Designing a minibinder for an AMP-binding protein

The target is an AMP-binding protein from Mediterranea massiliensis, possibly a single domain of it. Its site combines a hydrophobic helical surface with exposed strand edges and polar loops.

Target sequence: MKKKNDADMLAVIARASNCHAMRPALVLDDRTYTYQELFGLAGSICETLRNLKEDIIGITAENCIETYASILAVLFSGKTYVMLHPDYPAERNCRIARQSGIGLLLYRHCPKFCVNGNRIQL

Starting binder, 93 residues: MSLEEEYFRLTRERDPRSEALVELYFLIYLLWPAENPDEEAALRLMEEIRRLLEENPDLYPTFSAREGLRVKIHSLSGGPRVYDLADYVVAKR

The predicted pose of the binder on its target:
């Protein structure tokens, strides 16, 4: 069965990045990032994910552009992401990772919790 | 409060308890320049998910693009509740 419905919202988002490259897309603390900056980084992460087998991707929630670019990269790669928050107890993050089946963790700063699978520092 | 104002407020606060809402607002906000979302429906979805996650610390979300852009609200002890974002943000006819 064709997957035609799963592209509608993401296709609109991609078009927005083309048409509004200099518009603010993300505000973090003292920085504002444009669509161009966000999608440029997301594209780089997509290339990293392109040939990887893992379908369930963990993202460490580190209020930085890499976290949000990873969200886009995983979704545009047709994969699933689950956020793991460093401020939660390590046991909670480990249980979530096990139940969801994370095979790969994306992070900017080395997390204090452990999950099974591969890790890629962004 | 508009969806845009709520998004910028949440991204500035960096409240861990509202992280899933930040992710949802982020994705919906990125649509805005190219498509007018159904703002009322989007806000209702956000409020429902906010209530679920704040009242039930056992729950966590996953986001997938396999069969539409979907958020699934999982329980560590039960089955998921599934939301297809397109059902909430595509403009009404």
């Amino acid at each position: 069965m064709k997957k035609k419905n799963d592209a509608d919202m993401l296709a609109v988002i991609a078009r927005a990045s083309n048409c509004h490259a200099m518009r603010p897309a993300l505000v973090l603390d003292d920085r504002t990032y444009t669509y161009q900056e966000l999608f440029g980084l997301a594209g780089s992460i997509c290339e990293t994910l392109r040939n990887l087998k893992e379908d369930i991707i963990g993202i460490t929630a580190e209020n930085c552009i890499e976290t949000y670019a990873s969200i886009l990269a995983v979704l545009f790669s047709g994969k699933t992401y689950v956020m793991l928050h460093p401020d939660y107890p390590a046991e909670r993050n480990c249980r979530i990772a096990r139940q969801s089946g994370i095979g790969l963790l994306l992070y900017r700063h080395c997390p204090k919790f452990c999950v099974n699978g591969n890790r890629i520092q962004l | 409060m508009s969806l845009e104002e709520e998004y910028f407020r949440l991204t500035r606060e960096r409240d861990p308890r509202s992280e899933a809402l930040v992710e949802l607002y982020f994705l919906i906000y990125l649509l805005w320049p190219a498509e007018n979302p159904d703002e009322e429906a989007a806000l209702r979805l956000m409020e429902e998910i906010r209530r679920l996650l704040e009242e039930n610390p056992d729950l966590y979300p996953t986001f997938s693009a396999r069969e539409g852009l979907r958020v699934k609200i999982h329980s560590l002890s039960g089955g998921p509740r599934v939301y297809d974002l397109a059902d909430y943000v595509v403009a009404k006819r």

Every structure and binding verdict here comes from computation, with nothing measured. Each mutant carries substitutions in the binder and is compared with the running best, initially the starting design.

1. What do R14G, F26M and F63A do together? Prediction: a large loss, with no reliable binding arrangement. Beforehand, binder Arg14 touches target Asn63, Phe26 nestles among target Leu26, Leu38, Tyr68, Ile71 and Leu72, and Phe63 lies against target Tyr81. Removing both aromatic rings plausibly weakens the hydrophobic core, though no substitution is isolated.

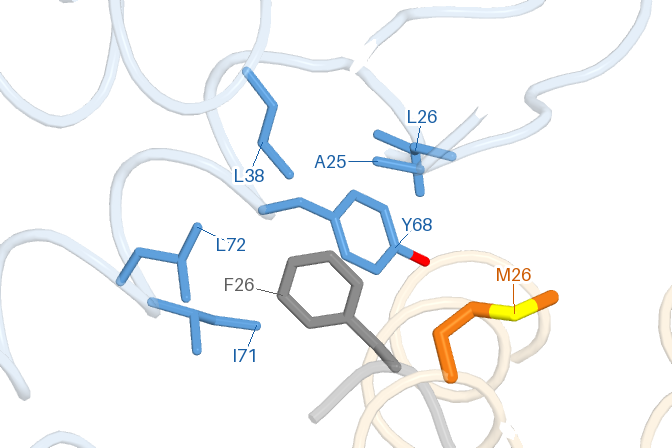
F26M overlaid on the earlier pose near target Leu26, Leu38 and Tyr68, with the old side chain gray, the new orange and target residues blue. Each close-up shows one of several predicted models, with close polar atoms joined by dashes; the text counts only contacts that most of the models share.

2. How does L31V fare? Prediction: little change, so the starting design stays. Like leucine, valine at this helix 2 position reaches target Met9, Val12 and Ile13, suggesting that a smaller aliphatic side chain suffices.

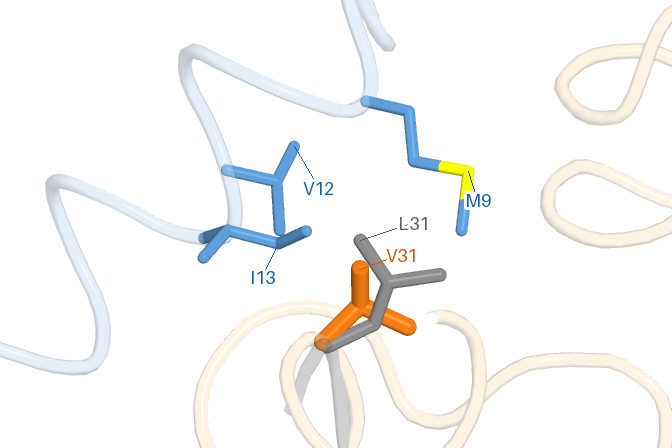
L31V beside target Met9, Val12 and Ile13.

3. What follows from the loop substitutions R66Q, G68E and L85F? Prediction: a large loss, and the binder's placement becomes uncertain. Originally, binder Arg66 forms a salt bridge with target Asp55, Gly68 grazes target Asp6, and Leu85 touches target Met9. Removing a positive charge and adding a negative one near aspartates may contribute.

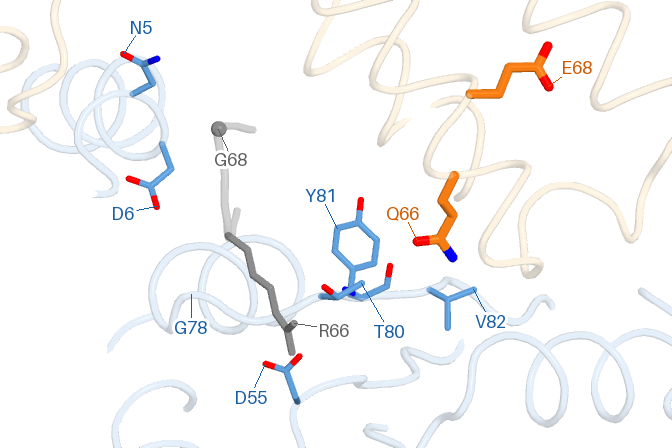
R66Q and G68E overlaid on the earlier pose near target Asp6 and Asp55.

4. What is the effect of L27F in helix 2? Prediction: it impairs binding. The ring keeps leucine's contact with target Leu75 and adds Ile71, but binder Leu69 loses hold of target Leu75. The extra bulk may crowd a neighbour, so touching more residues need not help.

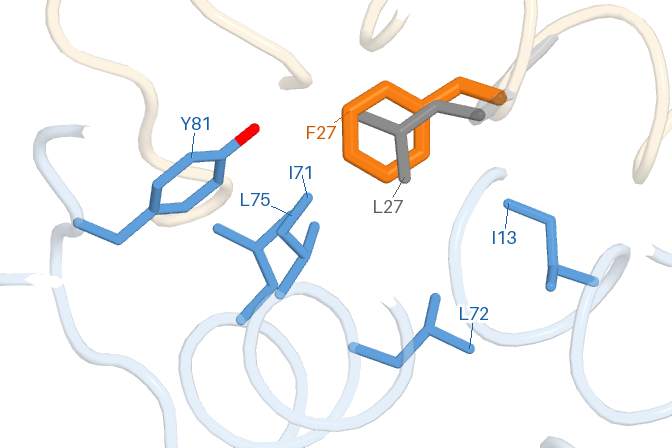
L27F beside target Ile71 and Leu75.

5. How do P16N, G68Y and L85M fare? Prediction: they greatly impair binding, leaving no dependable pose. In the running best, binder Pro16 skims target Asp87 and Tyr88, Gly68 skims Asp6, and Leu85 meets Met9. These modest contacts explain little; replacing proline and glycine may disturb the backbone.

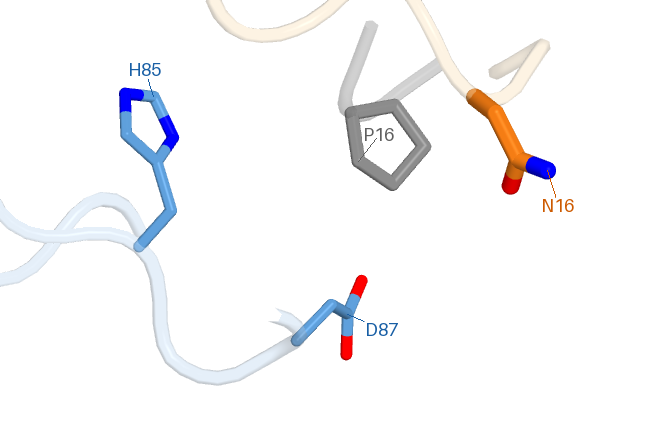
P16N near target His85 and Asp87.

6. What comes of E4I, L27M and Y29W? Prediction: a large loss. Binder position 4 stays off the target, and Met27 retains target Leu75. Trp29 hydrogen-bonds to the backbone of target Ala25, whereas tyrosine bonds to that of Pro24. Binder Leu30 loses target Ala25, and Pro33 loses target Tyr35 and its hydrogen bond to His20, hinting that this end of helix 2 sits less snugly.

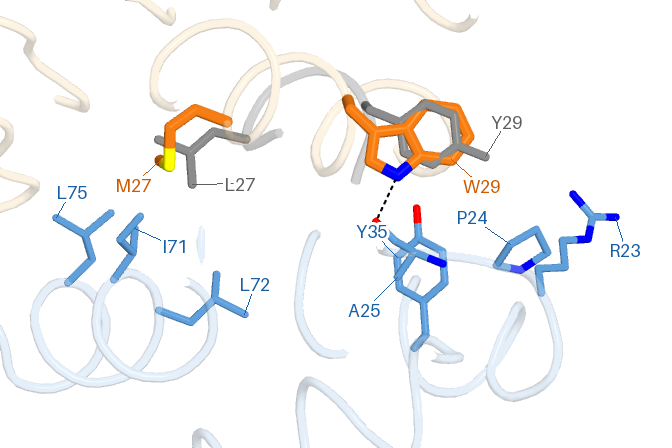
Y29W and L27M with target Pro24, Ala25 and Leu75.

7. What does A65G do in the loop after strand 1? Prediction: a gain, and this mutant becomes the running best. Alanine's contact with target Leu75 gives way to a backbone-to-backbone hydrogen bond with target Lys79. Glycine's flexibility may ease the strand pairing, although that bond also appears in mutant 2 without a gain.

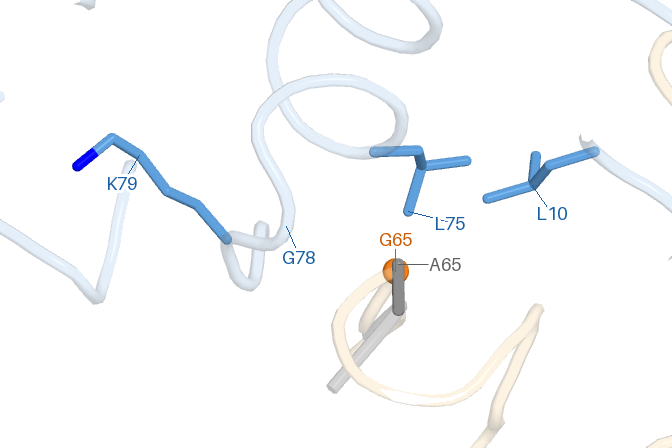
A65G near target Leu75, Gly78 and Lys79.

8. How do R17W, F26V and Y60V affect this design? Prediction: a large loss, with no trustworthy pose. Binder Arg17 only brushes target Tyr88, but Phe26 fills the hydrophobic patch, and Tyr60 lies against target Val82, Ile96 and Gln99, hydrogen-bonding to the last. Valines probably leave both aromatic sites underfilled.

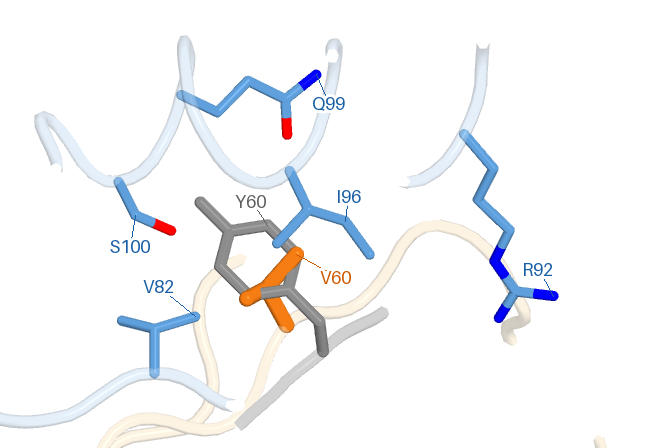
Y60V near target Val82, Ile96 and Gln99.

9. What happens with F26A, L31Y and G68K? Prediction: they impair binding. The binder shifts, and Ala26 keeps none of phenylalanine's steady contacts. Binder Tyr31 leaves target Met9 and Val12 for Phe76, while Lys68 loses glycine's faint contact with target Asp8 and Leu10. An emptied patch and a bulky replacement at 31 could each unseat helix 2.

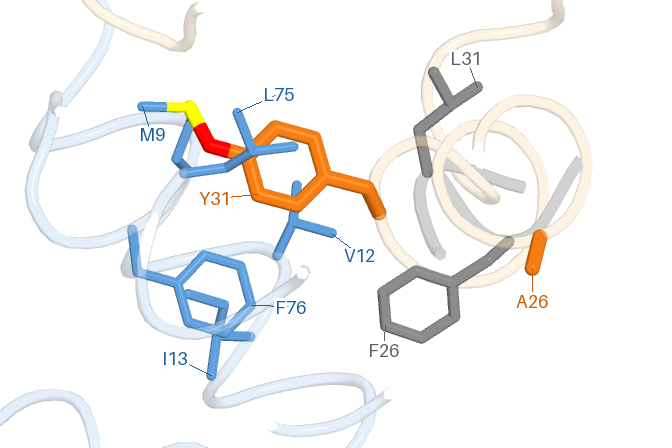
L31Y and F26A, with the old binder overlaid on the new pose, near target Met9, Val12 and Phe76.

10. What about Y29P, S64H and V89A? Prediction: a loss. Binder His64 preserves serine's hydrogen bond to target Thr80, but Pro29 gives up target Ala25 and Ala89 gives up Met9. Proline may also distort helix 2, since binder Phe26 and Leu30 lose contacts too.

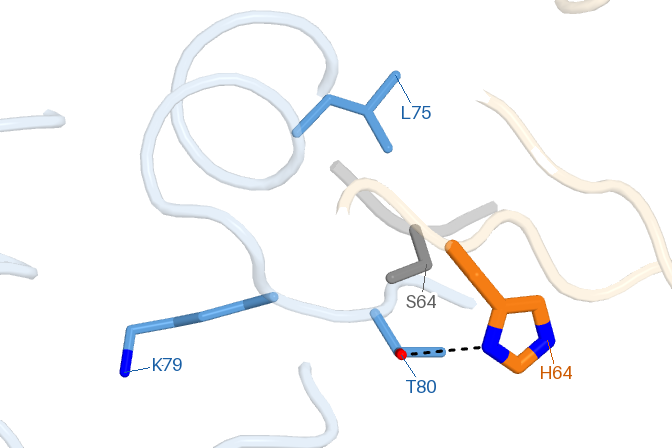
S64H beside target Lys79 and Thr80.

11. How do T11I, P61L and R66K fare? Prediction: a large gain, and all three enter the running best. Unlike threonine, binder Ile11 reaches target Leu26, Val27, Leu28 and Tyr68, though lightly. Leu61 brushes target Tyr81 as well as Val82, and Lys66, like arginine, skims target Gly78 and Lys79. Elsewhere, binder Arg14 gains a salt bridge with target Asp29, and Pro16 meets target Asp87. Better hydrophobic fit or a more regular strand 1 could help, but no single substitution can be credited.

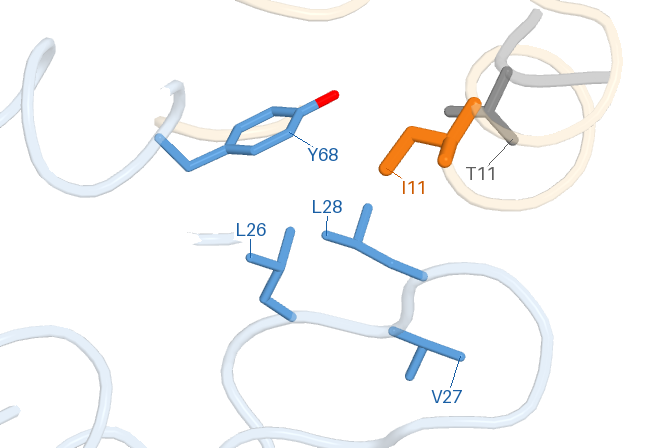
T11I near target Leu26, Val27, Leu28 and Tyr68.

12. What does R93E do? Prediction: essentially no change, and it is not kept. Neither residue at the binder's C-terminus holds the target steadily, which probably explains why reversing the charge matters little.

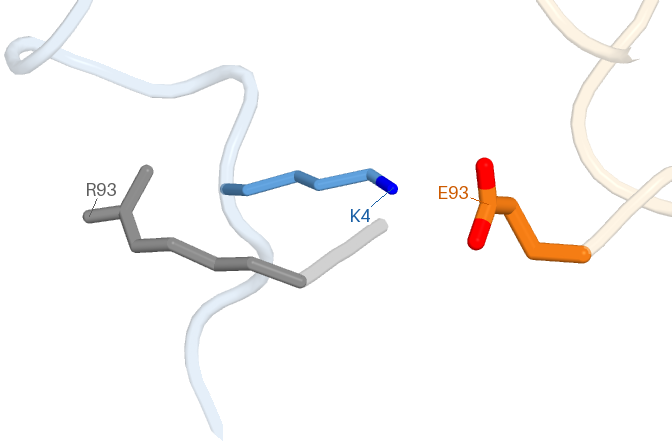
R93E, with the old binder overlaid on the new pose, and target Lys4.

13. What results from R14Q, P33G and P37L? Prediction: a large loss. Binder Gln14 lacks arginine's salt bridge to target Asp29, and Gly33 only grazes target His20, Arg23 and Tyr35, where proline sits firmly. Position 37 stays off the target. Losing the prolines may loosen the end of helix 2 and the following loop.

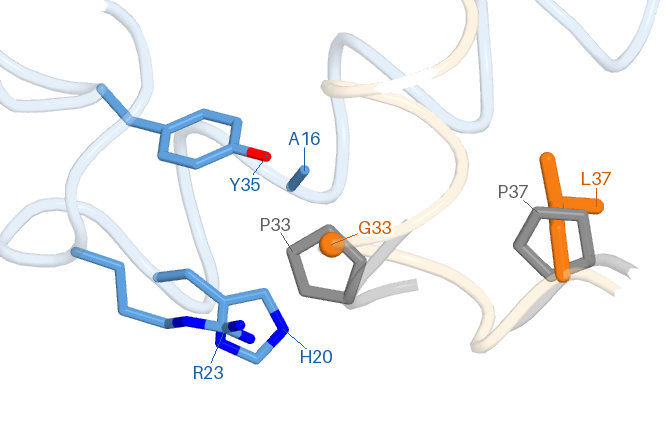
P33G and P37L with target His20, Arg23 and Tyr35.

14. And R14Q alone? Prediction: binding is about level, so Arg14 stays. Glutamine keeps the contact with target Asn63 without the bridge to Asp29. That bridge therefore seems dispensable, pointing to the proline substitutions, or the combination, in mutant 13.

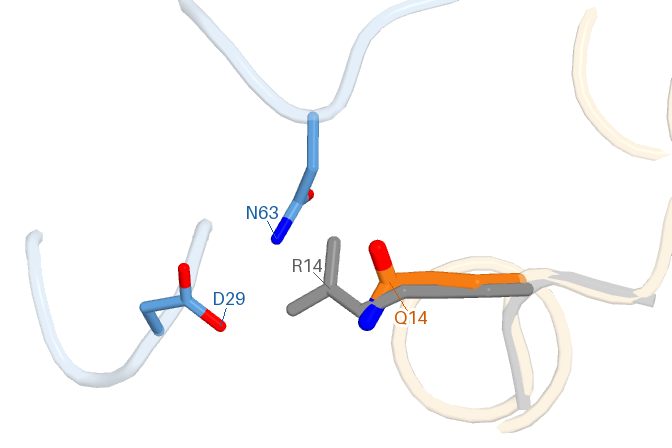
R14Q beside target Asp29 and Asn63.

15. How do R14D, P16R and K66T fare? Prediction: they impair binding. Binder Asp14 puts a negative charge near target Asp29, and Arg16 abandons proline's seat on target His85, Asp87 and Tyr88. Thr66 gains a hydrogen bond to the backbone of target Gly78, but repulsion and lost packing may outweigh it.

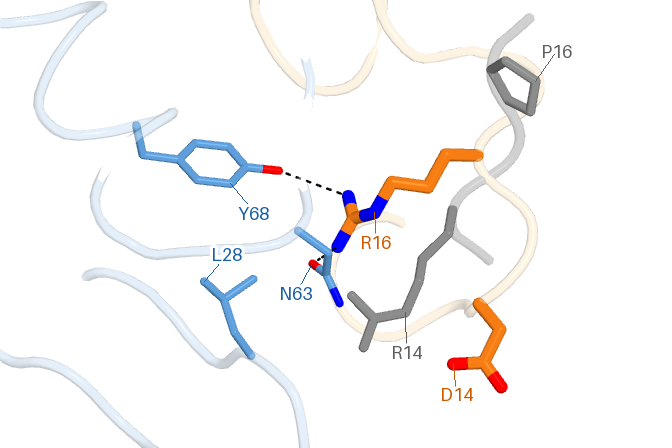
P16R and R14D, with the old binder overlaid on the new pose, near target Leu28, Asn63 and Tyr68.

16. What do F8Y, E19R and D58F do? Prediction: a large loss. Binder Tyr8 still touches target Val27, and Phe58, like aspartate, skims target Arg92. Arg19 gives up glutamate's contact with target Met83 and hydrogen-bonds to Tyr68, while binder Glu23 loses its packing against target Tyr81. The charge reversal may unsettle helix 2, but the contacts do not fully explain so large a drop.

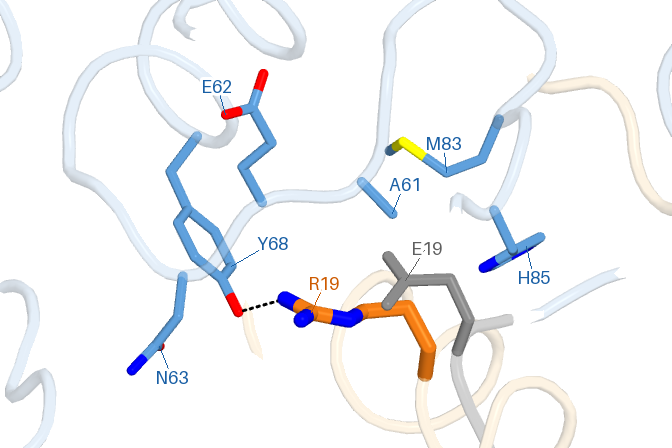
E19R among target Ala61, Tyr68, Met83 and His85.

17. What is the effect of N36D? Prediction: no appreciable change, and it is not adopted. This binder loop position has no lasting target contact either way, so the added charge probably goes unnoticed.

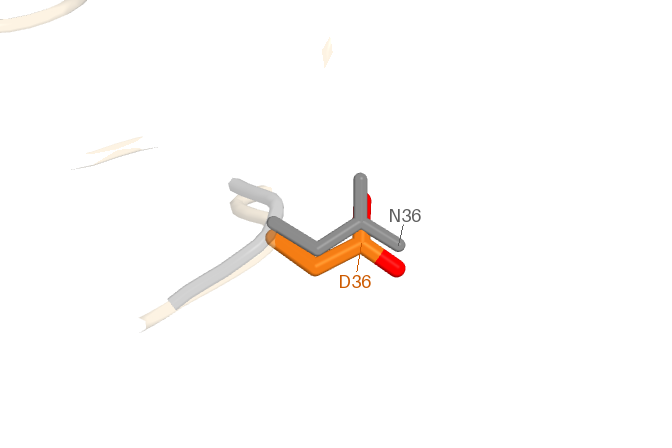
N36D, with no target residue close enough to draw.

The overall best is mutant 11, carrying T11I, P61L, A65G and R66K. It has a confidently modelled interface and a large predicted gain over the start.

Final sequence: MSLEEEYFRLIRERDPRSEALVELYFLIYLLWPAENPDEEAALRLMEEIRRLLEENPDLYLTFSGKEGLRVKIHSLSGGPRVYDLADYVVAKR

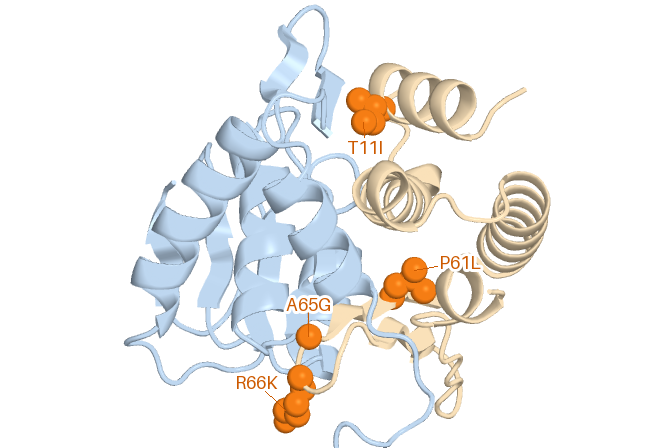
The final complex, with the target pale blue, the binder pale orange and side chains that differ from the start as orange spheres.

The predictions favor a hydrophobic face on binder helix 2: aromatic Phe26 among target Leu26, Leu38, Tyr68, Ile71 and Leu72, with Leu30 alongside and Pro33 against target His20, Arg23 and Tyr35. Leucine suits position 27 better than phenylalanine, while leucine or valine serves at 31.

They also favor binder strand 1 lying along target Lys79 to Val82, with Phe63 and Gly65 making backbone hydrogen bonds and Tyr60 reaching target Ile96 and Gln99. Ile11, Leu61 and Lys66 are supported as a set. Arginine or glutamine serves at 14, and positions 36 and 93 tolerate negative charge.

The changes to avoid, mostly inferred from combined substitutions, are shrinking the aromatics at 26, 60 and 63, replacing Pro16, Tyr29, Pro33 or Gly68, reversing the charge of Glu19, and placing an acid beside target Asp29.